# Redesigning a nanobody against a bacterial lipocalin-like protein

The target, a bacterial lipocalin-like domain-containing protein: MNKSEKAVLGAWRITDMEVWDADYFDSEVPAHITLRDDLTGAFQFGLVQGDIDARVGGVGGVALVEFSWSGFDENDPMSGRGWLEVTGDQAQGRIFIHLGDDSAFTAVRAG

The starting nanobody: QVQLQESGGGLVQAGGSLRLSCAASGNTFSNDGDGWYRQAPGKEREFVAAILDLGFIFYADSVKGRFTISRDNAKNTVYLQMNSLKPEDTAVYYCASGRRRYWGQGTQVTVSS

The two are predicted to dock like this:
């Protein structure tokens, strides 16, 4: 596993989103993204949750995660894509819902 | 398909402790977000605690420092240790698994003053 891949693994606490406020994105569970060492993962914000399939790149100390996901908004099947740029214990990115909304987000390494 | 069974609820005096258990059976899904929620009469269900995949744990602010979630994979069971209980902790406590896809029937916790 290369340095960029190691840098993105674990849990990320979503701290802000462009489209939704904390009353929504933390409504069910604290909003988060997790990435496993096989570059699968999961996320949830509000009622939106998904399984992640990721690829990692990066240049100059910034790791870039690009991912697709499939999951649900409550009971409605959903899918989409997104990306996450990681610098140390900070991250920012964007989550896209297929044929739906998209939002920027910021995150910090959990724990 | 996962079936969840809560136990360990009851009546306890303020300042006391209870330990809730949630046993899972049936087809096993990924352990991606097992947790506890509660609903008091006339209120919406609220988040209490969760264990994520990778073992990271979240708590609601109202229970931090008093409640501890844990998981015993050998017994396929999730626990909620509740210490320093308060009357406002009175609620039906529900176990959830599969990122809230599966729910137990609930166990009543009543904290008297």

Residues are numbered sequentially along each chain, not by an antibody convention. The site covers target strand residues, including Ala11, His32, Thr34, Arg36, Gln44, Gln49 and Asp51, and loop residues such as Gly10, Glu28, Val29, Pro30 and Phe72. Initially, the binder's CDR2 lies around Ala11, His32 and Arg36, its CDR3 reaches Glu28, Gln49 and Asp51, and its framework meets Glu28 through Pro30.

All structures and binding outcomes here are computer predictions, not measurements. Each round makes one change to the parent sequence, the best design up to that point.

## Round 1: L54H

Once L54H is introduced, the nanobody is predicted to be a weaker binder. In the parent, CDR2's Leu54 rests against target Gly10. The histidine variant has no reliable pose, so its contacts are unknown, but a polar ring may be a poor substitute for an aliphatic side chain here.

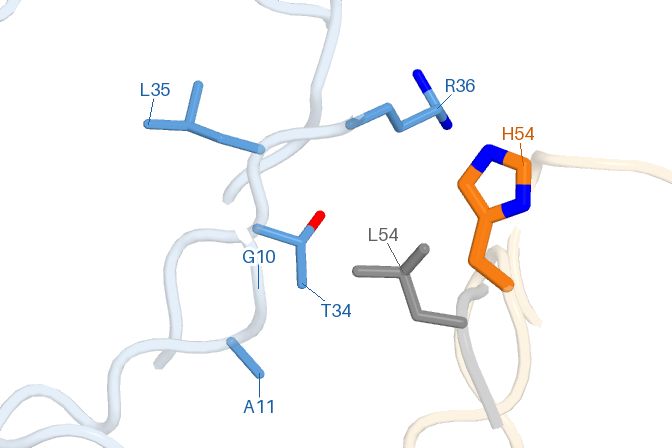
L54H near target Gly10, Ala11, Thr34 and Arg36, with the old side chain gray, the new one orange and target residues blue. Only one of the repeated predictions is pictured each time, with dashes for its possible hydrogen bonds; the discussion ignores those that don't recur across predictions.

## Round 2: R100N

Upon R100N, the modelled complex forms more readily. Arg100 in CDR3 packs against target Glu28 and makes a salt bridge with it, whereas asparagine offers a hydrogen bond. A short, neutral amide may be cheaper to hold in place than a long, flexible arginine. R100N joins the parent sequence.

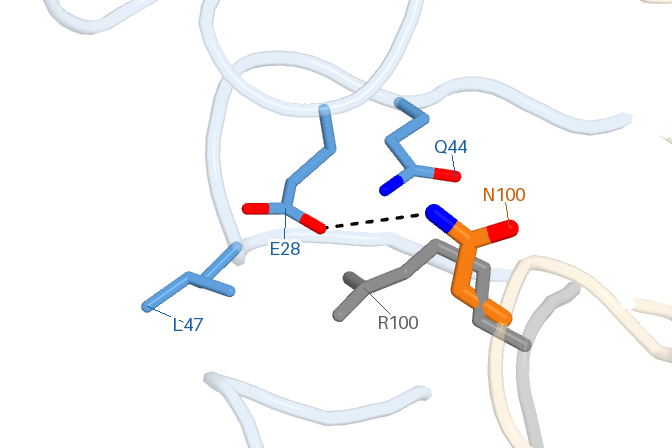
R100N beside target Glu28, Gln44 and Leu47.

## Round 3: F58Y

F58Y may render the binder far less potent than its parent, according to the prediction. Phe58 in CDR2 lies against target Pro30 and His32. Tyrosine adds only a hydroxyl, yet the model cannot place this variant with confidence. The extra polar group may be hard to accommodate.

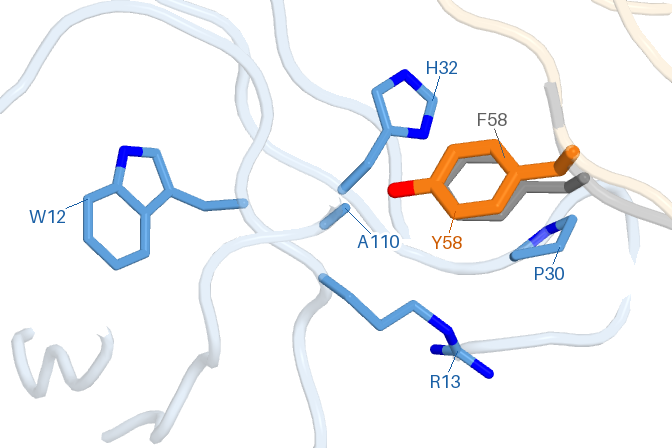
F58Y among target Arg13, Pro30, His32 and Ala110.

## Round 4: D53Y

For D53Y, the model expects binding to fall sharply. Asp53 in CDR2 forms a salt bridge with target Arg36. Tyrosine removes the charge and adds considerable bulk, and with no dependable pose, this round alone cannot tell us which matters.

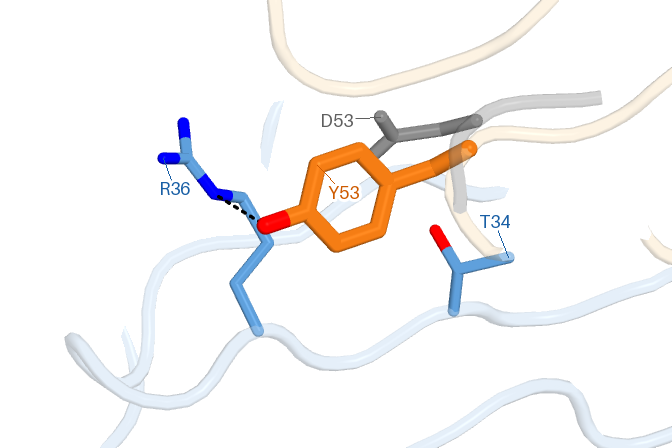
D53Y next to target Thr34 and Arg36.

## Round 5: L54I

With L54I in place, the nanobody becomes a much tighter binder in the model. Leu54 touches only target Gly10, while isoleucine also reaches Ala11, Thr34 and Arg36. Binder Phe56 gives up a contact with Gly10.

The two isomers are similarly hydrophobic, so shape is the likely explanation: isoleucine branches closer to the backbone and seems to fit this strand surface better. L54I is carried forward.

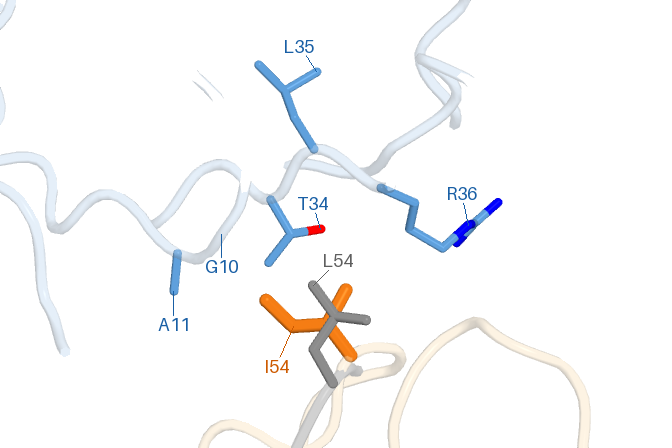
L54I against target Gly10, Ala11, Thr34 and Arg36.

## Round 6: R99E

After R99E, the complex is predicted to form far less readily. Arg99 in CDR3 packs against and hydrogen-bonds to target Gln49, and makes a salt bridge with Asp51. Glutamate keeps only packing, on Gln44 and Gln49. Binder Ile54 also loses target Arg36, and Asn100 loses its bond to Glu28.

Binder Asp32 escapes the like charge of target Asp51 and gains contacts with His32 and Ala42, but this does not compensate. Another carboxylate near Asp51 is probably unwelcome.

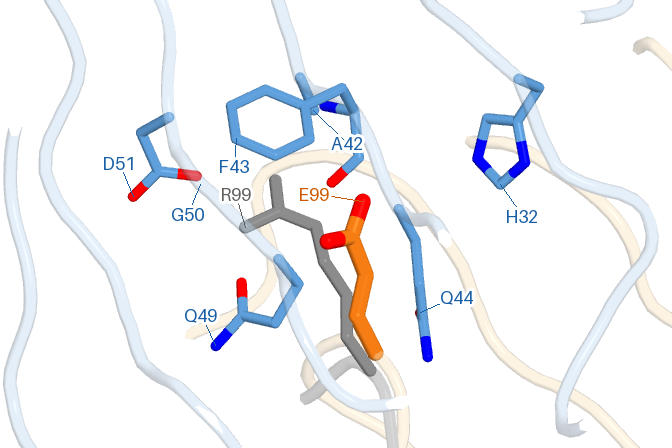
R99E near target Gln44, Gln49 and Asp51.

## Round 7: L52Q

L52Q is expected to leave the binder much less potent. Leu52 in CDR2 packs against target His32, and glutamine keeps that contact while adding a hydrogen bond to it. The contacts alone do not explain the drop, though the new bond may fail to repay the cost of stripping water from the amide.

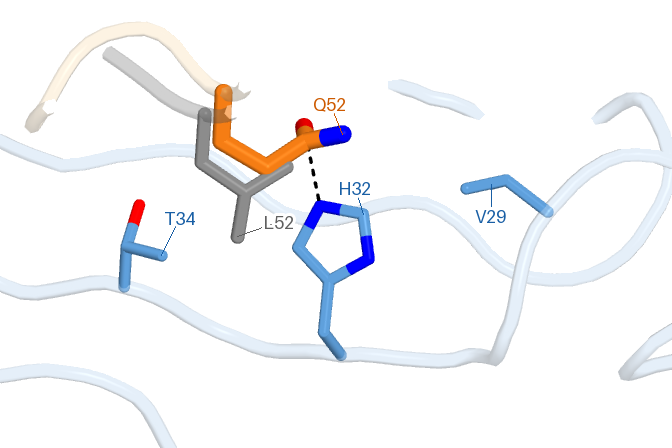
L52Q with target Val29, His32 and Thr34.

## Round 8: R99F

For R99F, the model expects binding to rise. Arginine's contacts with target Gln49 and Asp51 give way to a ring packed against Val29, His32 and Gln44. Binder Asp32 no longer sits close to Asp51, and now touches Ala42 and both packs against and hydrogen-bonds to His32. Binder Asn100 loses its bond to Glu28.

Much of that Asp32 rearrangement also accompanies R99E, so the ring's broad, nonpolar packing is the likelier source of the gain. R99F enters the parent sequence.

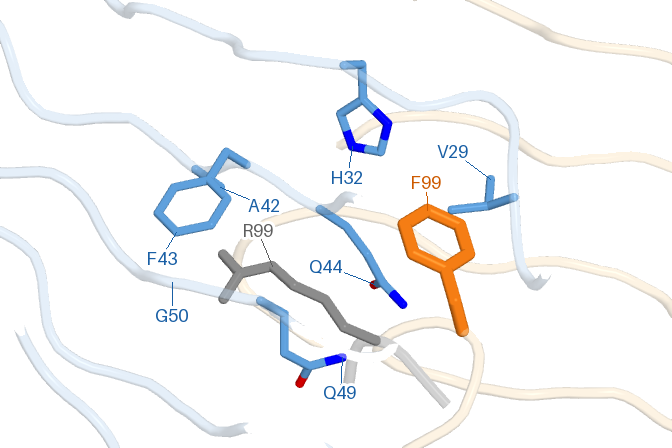
R99F among target Val29, His32, Gln44 and Gln49.

## Round 9: A50R

Once A50R is introduced, the nanobody is predicted to be a far weaker binder. Ala50 in CDR2 only grazes target Val29, whereas arginine packs against it and hydrogen-bonds to Gln44. However, binder Phe99 leaves Val29 and picks up Ala42 and Gln49, Gly98 loses its backbone bond to Gln49, and Asp32 stops packing on His32. The long side chain appears to crowd CDR3 out of position.

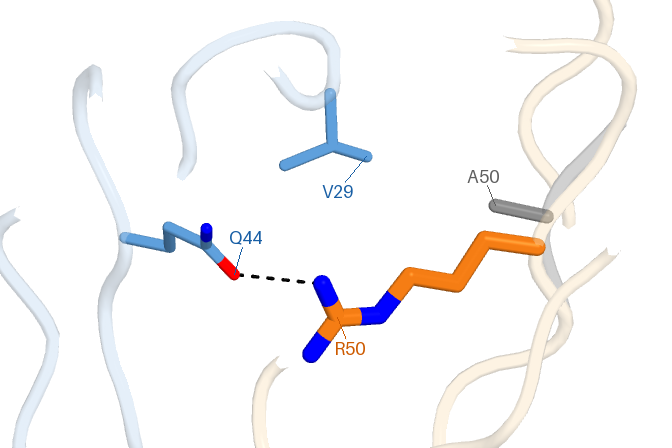
A50R beside target Val29 and Gln44.

## Round 10: F58D

Upon F58D, the modelled complex forms much less readily. The binder loses the ring that covers target Pro30 and His32, and no trustworthy pose emerges. A short, charged aspartate presumably cannot replace that nonpolar surface.

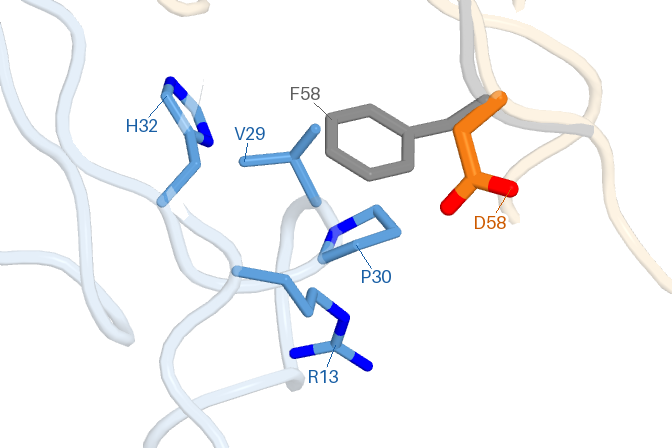
F58D laid onto the parent's pose, near target Arg13, Val29, Pro30 and His32.

## Round 11: F99A

F99A may make the binder far less potent, the model suggests. Phenylalanine's packing on target Val29, His32 and Gln44 disappears, and alanine touches only Gln49. Binder Gly98 loses its bond to Gln49, Asp32 its packing on His32, and Asn100 trades a bond to Gln44 for one to Glu28. Being nonpolar seems insufficient here without the size to fill the space and steady neighbouring residues.

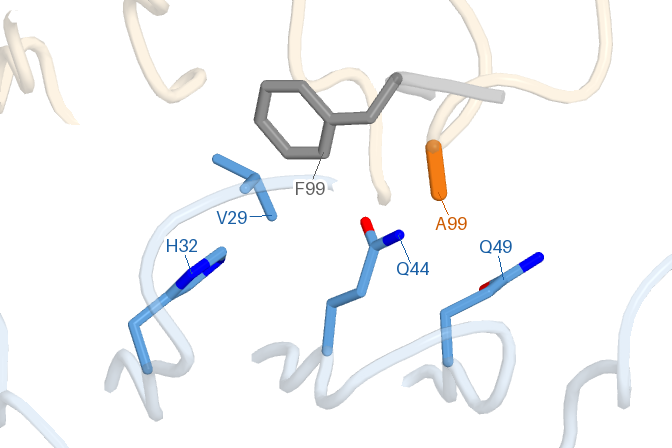
F99A with target Val29, His32, Gln44 and Gln49.

## Round 12: F56D

For F56D, the model expects binding to hold about level. Phe56 in CDR2 lies on target Ala11, Ala110 and Gly111, while aspartate retains only Ala11. Elsewhere, binder Arg101 gains a hydrogen bond to Gln49. Either the ring contributes little or that bond offsets its loss. The parent keeps Phe56.

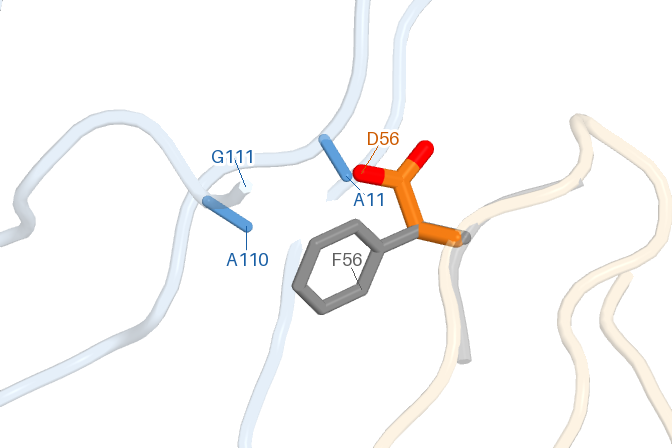
F56D near target Ala11, Ala110 and Gly111.

## Round 13: D53S

With D53S, the nanobody is predicted to be neither a tighter nor a weaker binder. The salt bridge to target Arg36 becomes a hydrogen bond from serine. Since the charge appears dispensable, tyrosine's trouble in round 4 more likely comes from bulk. Asp53 stays in the parent.

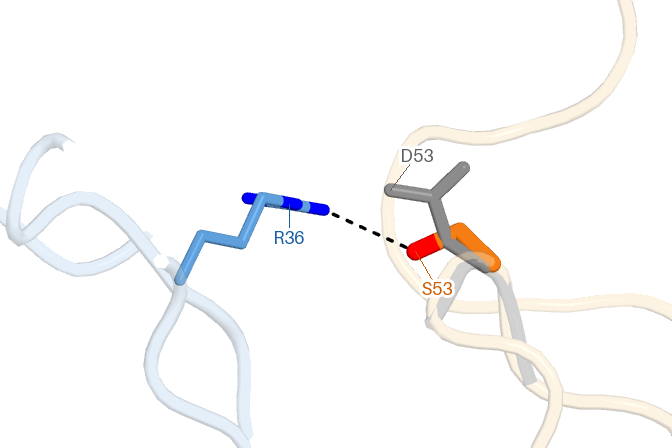
D53S facing target Arg36.

## Round 14: R101I

After R101I, the complex is expected to form far less readily. Arg101 in CDR3 lies along target Gln49 and Phe72 and hydrogen-bonds to the backbone of Glu74. The variant's pose is uncertain, but isoleucine has neither arginine's reach nor its side-chain hydrogen-bond donors, which may account for the loss.

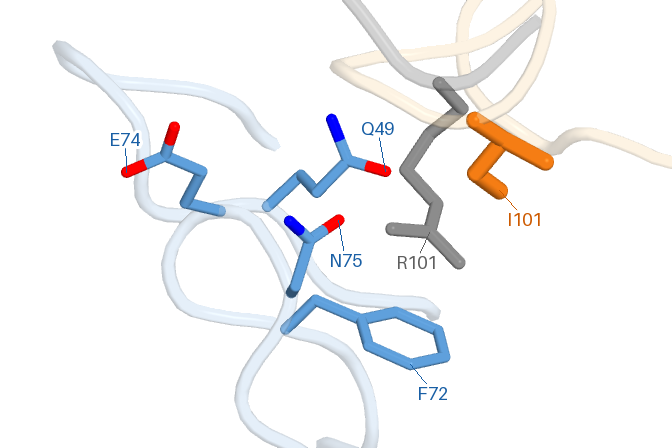
R101I laid onto the parent's pose, near target Gln49, Phe72, Glu74 and Asn75.

## Round 15: L52I

L52I is predicted to render the binder much less potent. Isoleucine preserves leucine's contact with target His32 and adds Thr34, so the contacts offer no clear explanation. Leucine and glutamine differ in polarity, leucine and isoleucine in branching, so position 52 may be selective for both. The swap favoured at position 54 does not transfer two residues away.

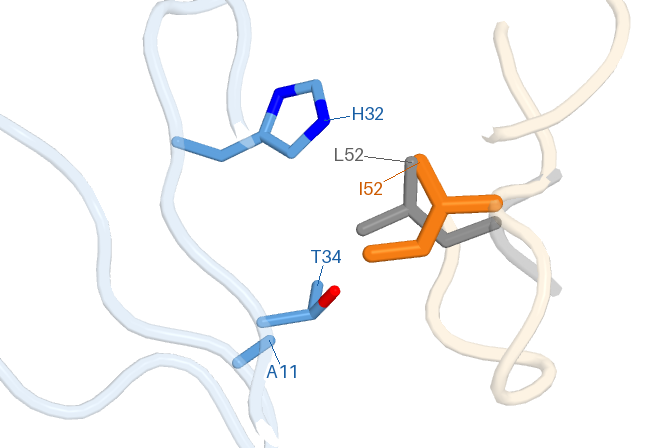
L52I with target Ala11, His32 and Thr34.

## Round 16: G98A

For G98A, the model expects binding to stay about the same. This CDR3 residue hydrogen-bonds to target Gln49 through its backbone, which alanine does too. Binder Arg101 loses its bond to the Glu74 backbone at no evident net cost, so that bond alone is unlikely to explain round 14. Gly98 is retained.

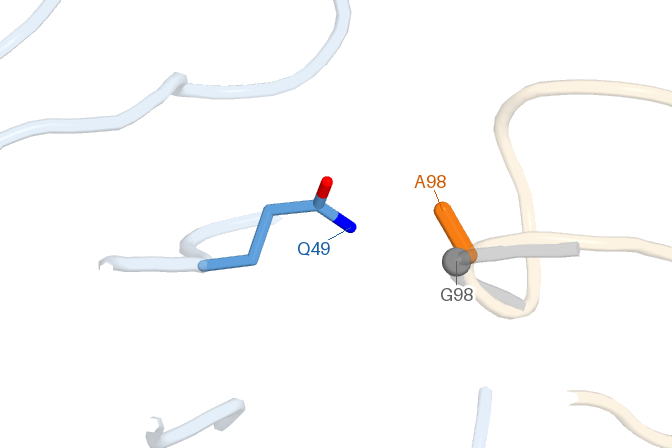
G98A beside target Gln49.

## Round 17: F58Y

Once F58Y is introduced into the current parent, the nanobody is predicted to be a weaker binder. The drop is smaller than in round 3, and this time there is a pose to inspect. Tyrosine stays on target Pro30 but loses phenylalanine's contact with His32, while binder Arg101 gains a hydrogen bond to Asn75. Accommodating the hydroxyl may pull the ring away from His32.

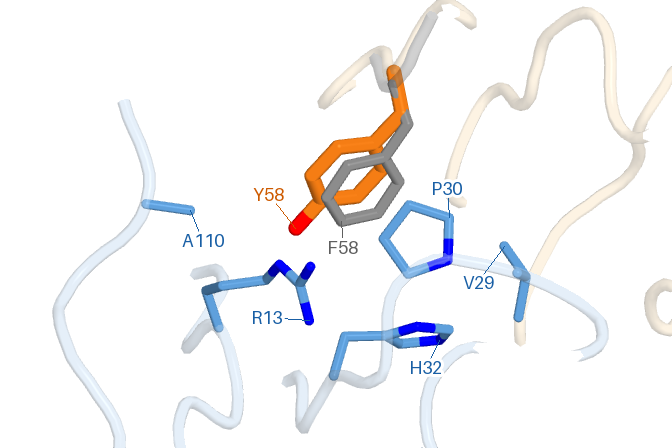
F58Y in the current parent, among target Arg13, Val29, Pro30 and His32.

## Round 18: F58H

Upon F58H, the modelled complex forms far less readily. Histidine puts a smaller, more polar ring where Phe58 meets target Pro30 and His32, and the model settles on no convincing arrangement. Together with tyrosine and aspartate, this suggests that the patch prefers a wholly nonpolar ring.

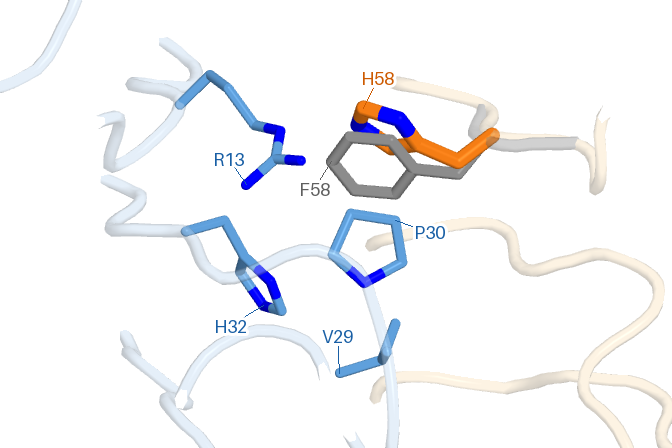
F58H laid onto the parent's pose, near target Arg13, Val29, Pro30 and His32.

## Round 19: N31T

N31T may leave the binder about as potent as its parent, by the model's estimate. Asn31 in CDR1 makes a backbone hydrogen bond with target Arg36, whereas threonine merely brushes that residue. The bond seems to contribute little, and the parent keeps Asn31.

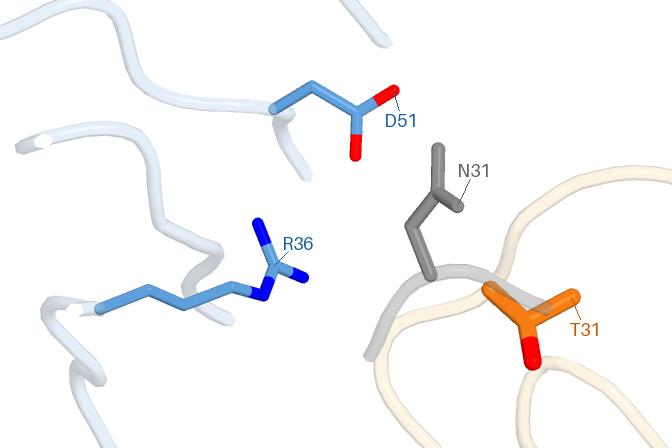
N31T near target Arg36 and Asp51.

## The resulting design

The best design is the parent from round 8, carrying L54I+R99F+R100N. It is predicted to bind far better than the starting nanobody, with a confidently modelled interface in which binder Asn100 now hydrogen-bonds to target Gln44 and Gln49.

Its sequence: QVQLQESGGGLVQAGGSLRLSCAASGNTFSNDGDGWYRQAPGKEREFVAAILDIGFIFYADSVKGRFTISRDNAKNTVYLQMNSLKPEDTAVYYCASGFNRYWGQGTQVTVSS

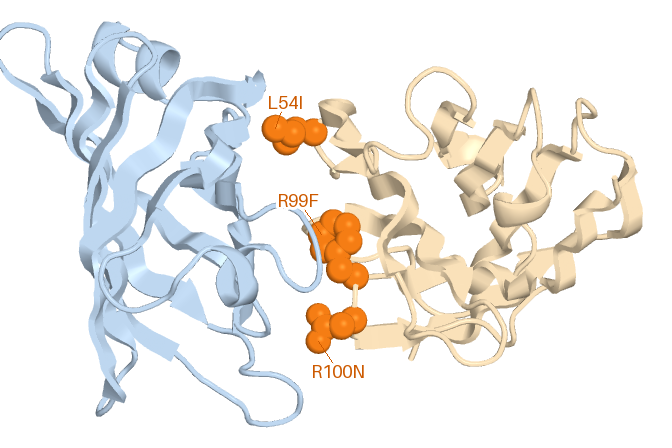
The whole final complex, with the target pale blue, the binder pale orange and side chains that differ from the start as orange spheres.

## What this target wants from a binder

The predictions favour well-fitted nonpolar side chains around target Val29, Pro30 and His32: leucine at binder position 52 and phenylalanine at 58 and 99. Beside them, isoleucine at 54 suits target Gly10, Ala11 and Thr34. Shape appears to matter as much as hydrophobicity.

In CDR3, they favour a short, neutral amide at 100 and the long arginine at 101, reaching target Gln49 and Phe72. Position 53 accepts a small polar partner for target Arg36, charged or not. Positions 31, 56 and 98 each tolerate the one alternative tried.

The predictions argue against bulk at 50 and 53, polar replacements at 52, 54 and 58, isoleucine at 52 or 101, and an acidic or very small side chain at 99. Extra hydrogen bonds and salt bridges are a poor guide here: the model prefers designs that keep the packing around target His32 intact.